# Mutating a nanobody against the archaeal protein L0665_10525

The target is L0665_10525, a DNA-binding protein from Archaea, or possibly one domain of it.

Target sequence: MGDDELNELRRRRMEDIQRQQQQQGAMDEEMARQRQQQDAQIHMVLMQILEPEARERLNTIKLTRPEFAQSVEKQLIILAQSGRLRGKISDEMFKGLLAQLTPQKKDYKITRK

Starting nanobody: QVQLVESGGGLVQAGGSLRLSCTASGYISSSYILAWYRQAPGKERELVAAILGGGNTNYADSVKGRFTISRDNTKNTVSLQMDSLKPEDTAVYYCNAYRIPLATLTSQNFWGQGTQVTVSS

Predicted structure:
């Protein structure tokens, strides 16, 4: 096997690697784009159904308990897509929803006051 | 499995009115968010208006008070009444039906082909 054939094989291998990386990058970008679209739609729905104080409370939950926030958002989207919600959810109603969704065993409520 | 067909686009003078309509070929339950988006040349696509099955609406600030979105679930239609049109409203307008996926990896997201709206000064 001559040096020219070996150099050609190395060049083709490098081109194949670059092609695979390019295809993986394109799929990653498409997945990110779809995720951004879904997040934008979730945000738009939440803006339509939550009053401002309830939205701020949800944002606080997203920062401190992100997995719980995801569960809350899922329930809000279910409610929004039910077709039965009229008007916006007040912060008072939202706190009631949070209480129903929280399987809280600790006495965190004692420190609330 | 849902095809969206827009109608009502065209050329109109500034200050005029135009009504866009979009009819779905398949069943669109109240669980779908129906919306109009637009894209002007050289700009990103933007939301114009959206409406939930229960009637809640959202509008872009640039169209509040001038545009009205409505839906008729019995006719599988969504409409956009556009009044007081400005040259800045010139764009391709897209009908969209979206349901946020809650238990699947595949989103339920349908787009029309778009209809051109051109507002001359």

The site spans two helical stretches of the target, Q38 to I49 and K74 to Q81, and a loop out to K88. Glutamines surround its hydrophobic residues: I42, M44, V45, I49, I77 and I78.

The binder initially covers it with all three CDRs and framework residues Y37 and L47. Numbering is sequential along each chain, with no antibody scheme. All structures and effects come from comparing computed models, and none is measured. Each round mutates the parent sequence, the best binder so far.

## Round 1: L52P

Affinity after L52P is predicted to be reduced. In CDR2, L52 packs against target V45 and Q48, whereas the mutant has no reliable placement. Proline may cover less surface or distort the backbone.

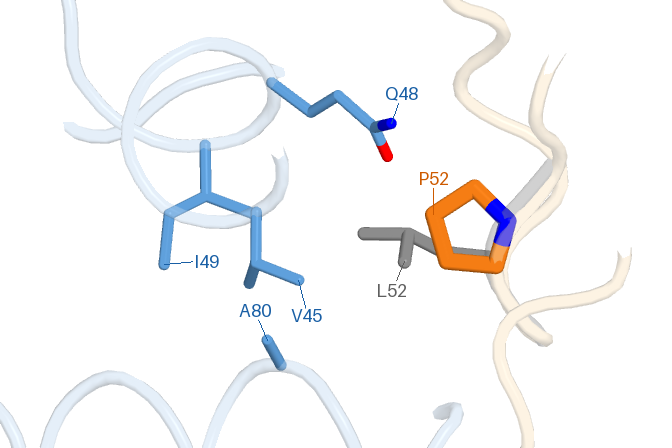
L52P laid onto the earlier pose near target V45 and Q48, with the old side chain gray, the new one orange and target residues blue. Dashes in these pictures mark polar contacts in a single prediction; the discussion ignores those that don't recur across predictions.

## Round 2: G53H and I100Y

When G53H and I100Y are applied, binding should weaken. G53 only grazes target G83, while CDR3's I100 packs against target Q41, I42 and I77 and hydrogen-bonds to Q81 through its backbone. The mutant's position is uncertain, and either larger residue could be crowding the interface.

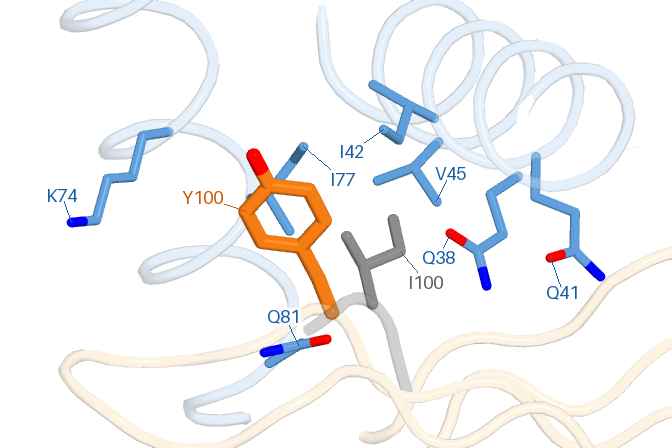
I100Y with target Q41, I42, I77 and Q81.

## Round 3: L52F

Once L52F is made, the modelled interaction is roughly preserved. The pose shifts, and residue 52 trades target V45 and Q48 for A80. Binder N96 gains a hydrogen bond to target Q41, while binder N56 loses one to Q48's backbone. Gains and losses seem to cancel, and the parent stays.

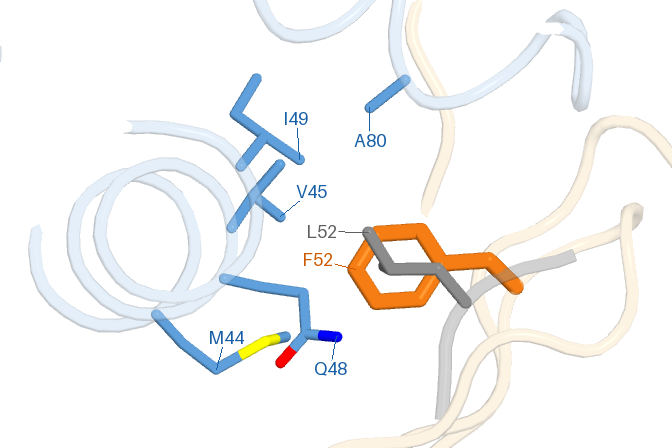
L52F with target V45, Q48 and A80.

## Round 4: P101N

Predicted affinity after P101N is greatly improved. P101 in CDR3 rests on target Q38, yet the asparagine makes no lasting contact. Elsewhere, binder I33 reaches target Q81, L52 reaches A80, and Y98 hydrogen-bonds to Q41's backbone, although I100 leaves Q41. Removing proline's constraint may let the loop settle better. P101N joins the parent sequence.

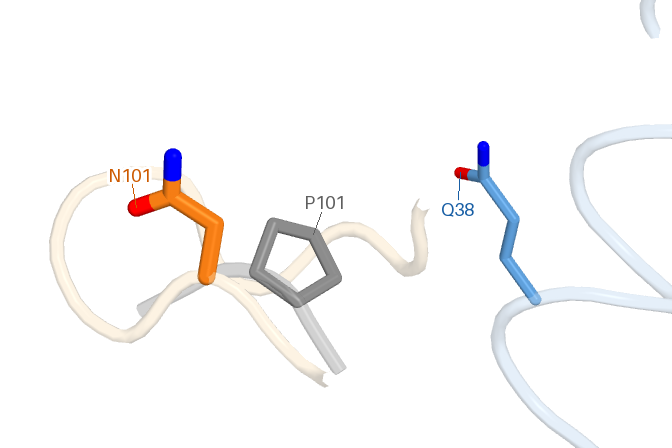
P101N with target Q38.

## Round 5: G53S and L102F

With G53S and L102F applied, binding should weaken sharply. G53 lies near target G83, and L102 sits on target I77 and I78. The mutant cannot be placed with confidence. Both mutations add bulk, but their effects cannot be separated.

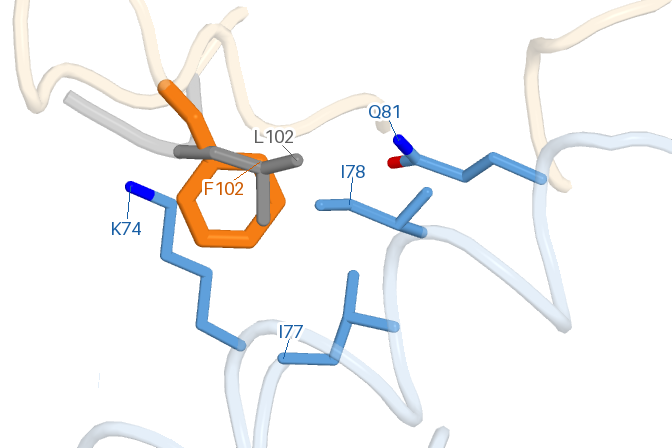
L102F with target I77 and I78.

## Round 6: R99E and S107G

Once R99E and S107G are made in CDR3, the predicted interaction is severely undermined. R99 brushes target Q81 and S107 hydrogen-bonds to target Q41, but no dependable pose remains afterwards. The charge reversal, the lost hydroxyl or both could be responsible.

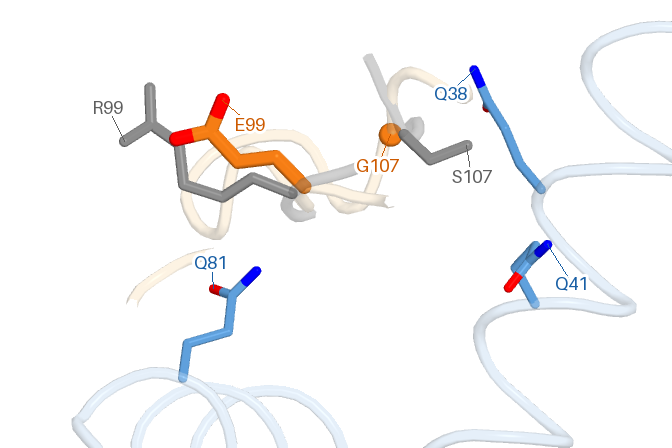
S107G and R99E with target Q38, Q41 and Q81.

## Round 7: Y98L

Affinity after Y98L is expected to fall. The CDR3 tyrosine covers target Q41, M44 and V45 and hydrogen-bonds to Q41's backbone. Leucine keeps only the Q41 packing, and in this loop a new contact between binder N56 and target G87 apparently cannot compensate.

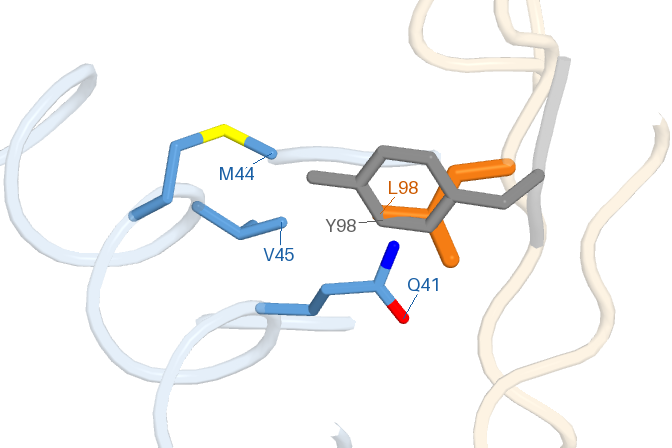
Y98L with target Q41, M44 and V45.

## Round 8: T104S

When T104S is applied, binding should become much weaker. T104 in CDR3 has no persistent target contact, and the mutant has no trustworthy pose. The contacts do not explain why one methyl group matters so much.

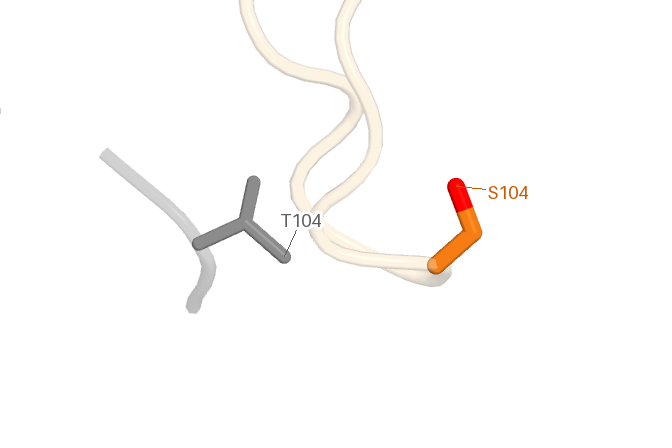
T104S laid onto the earlier pose, with no target residue close enough to draw.

## Round 9: Y98L and L102P

Once Y98L and L102P are made together, the modelled interaction is strengthened. L98 gives up the tyrosine's packing and hydrogen bond, merely skimming target Q41, I42 and Q81. P102 keeps target I78 but loses I77.

Since Y98L alone is unfavorable in the same parent, L102P makes the difference, at least alongside L98. With less contact at both positions, a better loop shape is a plausible cause. Both mutations enter the parent sequence.

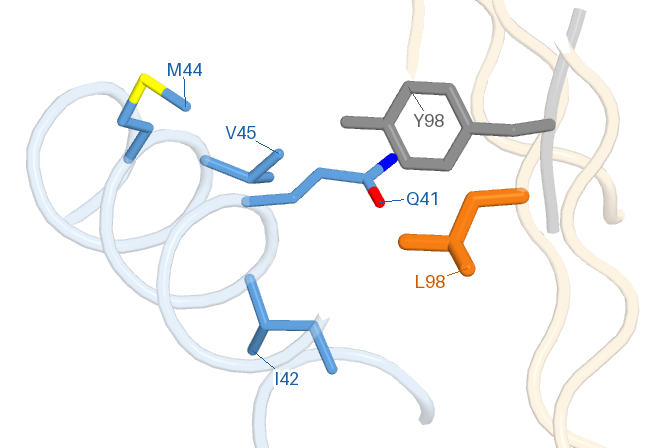
Y98L with target Q41, I42, M44 and V45.

## Round 10: L98V and L105K

Computed affinity after L98V and L105K is reduced. V98 packs against target Q41, which L98 only skims. L105 hydrogen-bonds through its backbone to target K74, whereas the lysine packs against I42 and forms a salt bridge with E73. Burying part of a charged residue may offset these gains, though neither mutation is isolated.

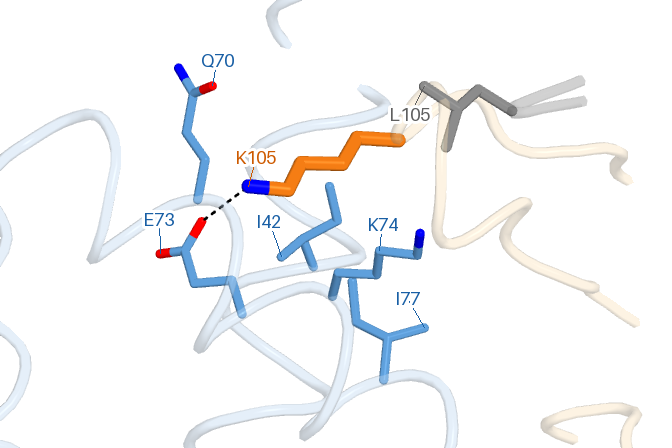
L105K with target I42, E73 and K74, the old binder laid onto the new pose.

## Round 11: N58L and P102G

With N58L and P102G applied, binding should persist about unchanged. In CDR2, L58 covers target Q48 and I49 just as asparagine does. G102 has only a light hold on target I78, and binder N56 loses its bond to G87's backbone. Proline may be dispensable, unless L58 masks its loss. The parent is kept.

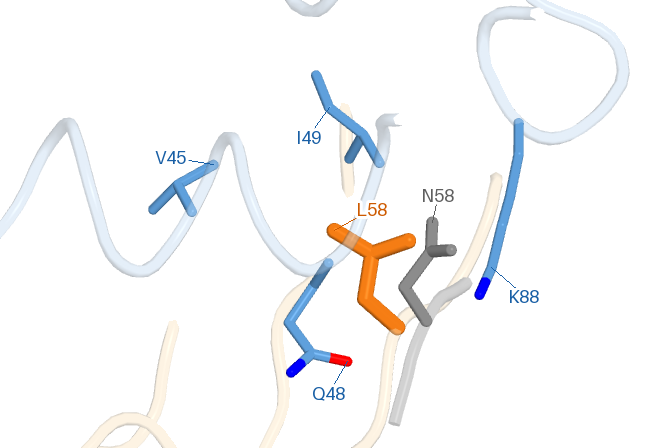
N58L with target Q48 and I49.

## Round 12: L52R

Once L52R is made, the predicted interaction is badly undermined. Arginine retains leucine's packing on target I49 and A80, but binder L47 loses target M44, and binder N109 loses its hydrogen bond to Q41. This nonpolar patch, which suits leucine and earlier accepts phenylalanine, probably tolerates charge poorly.

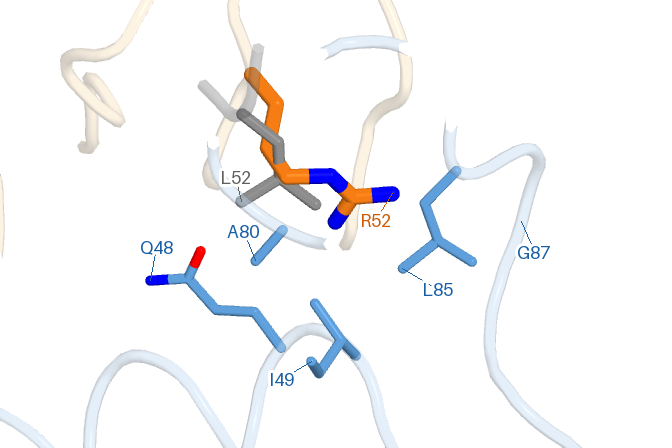
L52R with target I49 and A80.

## Round 13: S31N and N96I

Affinity after S31N and N96I is predicted to drop. In CDR1, N31 packs on target Q81, which serine hardly reaches. In CDR3, isoleucine cannot reproduce N96's hydrogen bond to target Q41. That loss is the likelier cause, though it is not tested alone.

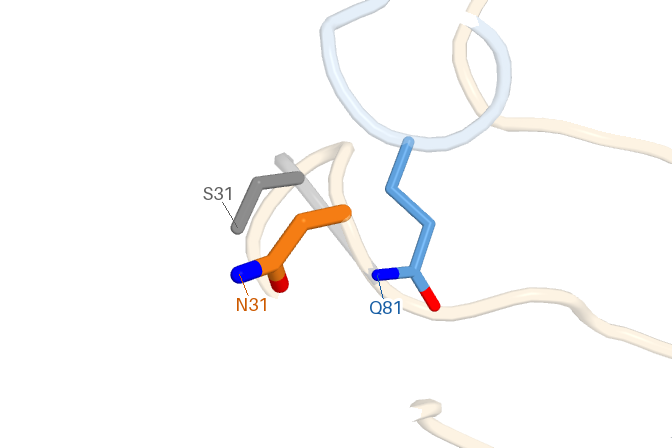
S31N with target Q81.

## Round 14: N56E

When N56E is applied, binding should stay much the same. N56 in CDR2 hydrogen-bonds to the backbone of target L85 and G87. Glutamate keeps the G87 bond and exchanges the other for packing on R86, apparently an even trade. The parent is unchanged.

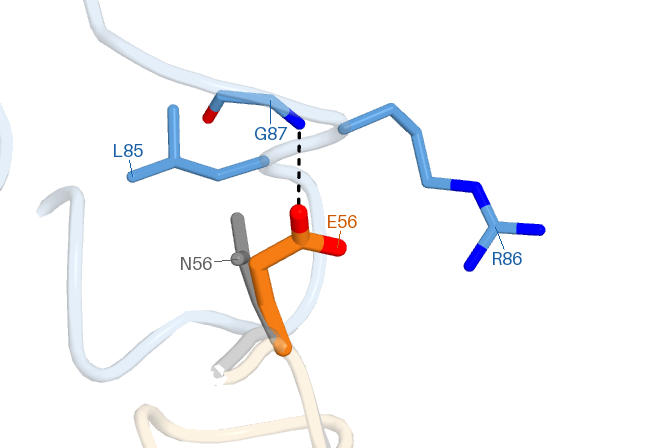
N56E with target L85, R86 and G87.

## Round 15: N56W and N58E

Once N56W and N58E are made, the modelled interaction is much weaker. W56 replaces both hydrogen bonds to the target loop with packing on G87 and K88. E58 keeps target Q48 and gains a salt bridge to K88 but loses I49, while binder I33 leaves Q81. Together, the new contacts seem poor substitutes for the old.

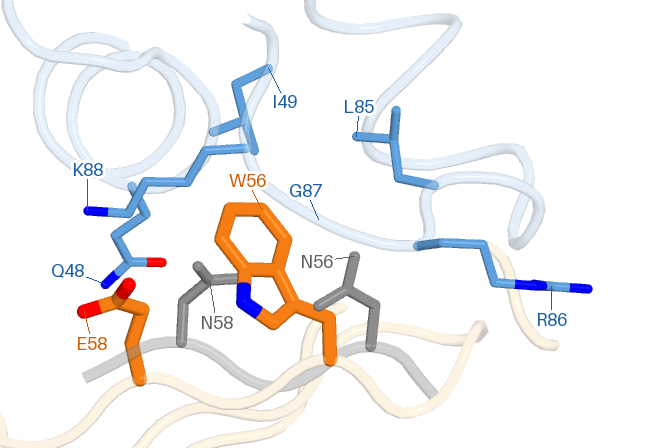
N56W and N58E with target Q48, I49, L85, G87 and K88.

## Round 16: I100V

Predicted affinity after I100V is essentially unchanged. Valine keeps isoleucine's packing on target K74, I77 and I78 and its backbone hydrogen bond to Q81. A smaller branched side chain seems sufficient, but the parent retains isoleucine.

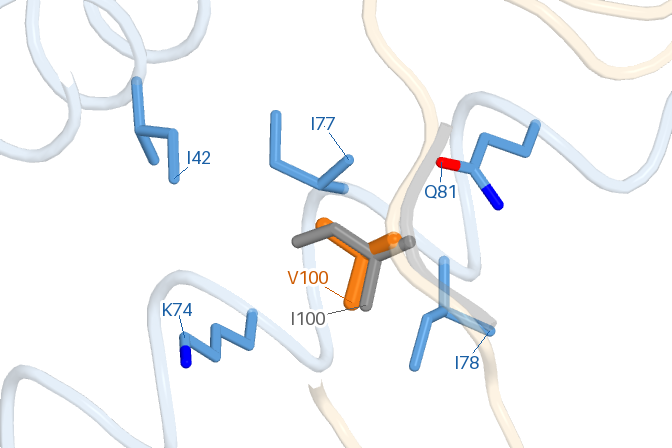
I100V with target K74, I77, I78 and Q81.

## Round 17: G53Y

With G53Y applied, binding should weaken drastically. G53 by now makes a backbone-to-backbone hydrogen bond with target A80, while tyrosine has no stable contact. This close approach probably needs glycine's small size or flexibility, which would also fit rounds 2 and 5.

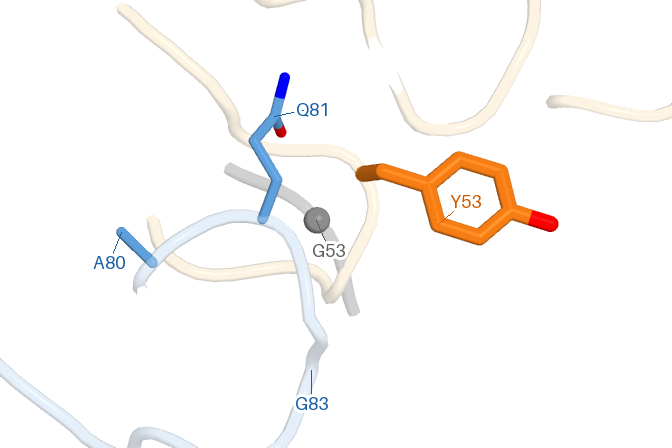
G53Y with target A80, Q81 and G83.

## What the target wants

The best design carries Y98L, P101N and L102P. Its interface is modelled confidently, and its predicted binding is far better than at the start.

Final nanobody: QVQLVESGGGLVQAGGSLRLSCTASGYISSSYILAWYRQAPGKERELVAAILGGGNTNYADSVKGRFTISRDNTKNTVSLQMDSLKPEDTAVYYCNALRINPATLTSQNFWGQGTQVTVSS

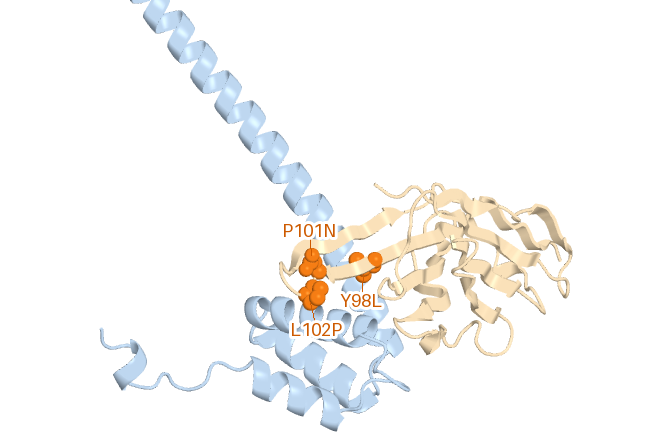
The final complex, with the target pale blue, the binder pale orange and side chains that differ from the start as orange spheres.

The predictions favor hydrophobic cover on the helices: isoleucine or valine at binder position 100 against target K74, I77 and I78, and leucine at 52 against I49 and A80. Binder I33, Y37 and L47 add packing but are never varied.

They also favor keeping the hydrogen bonds. Binder G53 meets the backbone of target A80, and asparagine or glutamate at 56 holds the target loop. Binder N96, S107 and N109 engage target Q38 and Q41, while the backbones of I100 and L105 reach Q81 and K74.

In CDR3, shape appears to matter more than added contact. The models prefer asparagine to proline at 101, accept leucine at 98 when paired with P102, and favor retaining T104. They argue against proline or arginine at 52, bulk at 53, and trading established hydrogen bonds for new packing and salt bridges.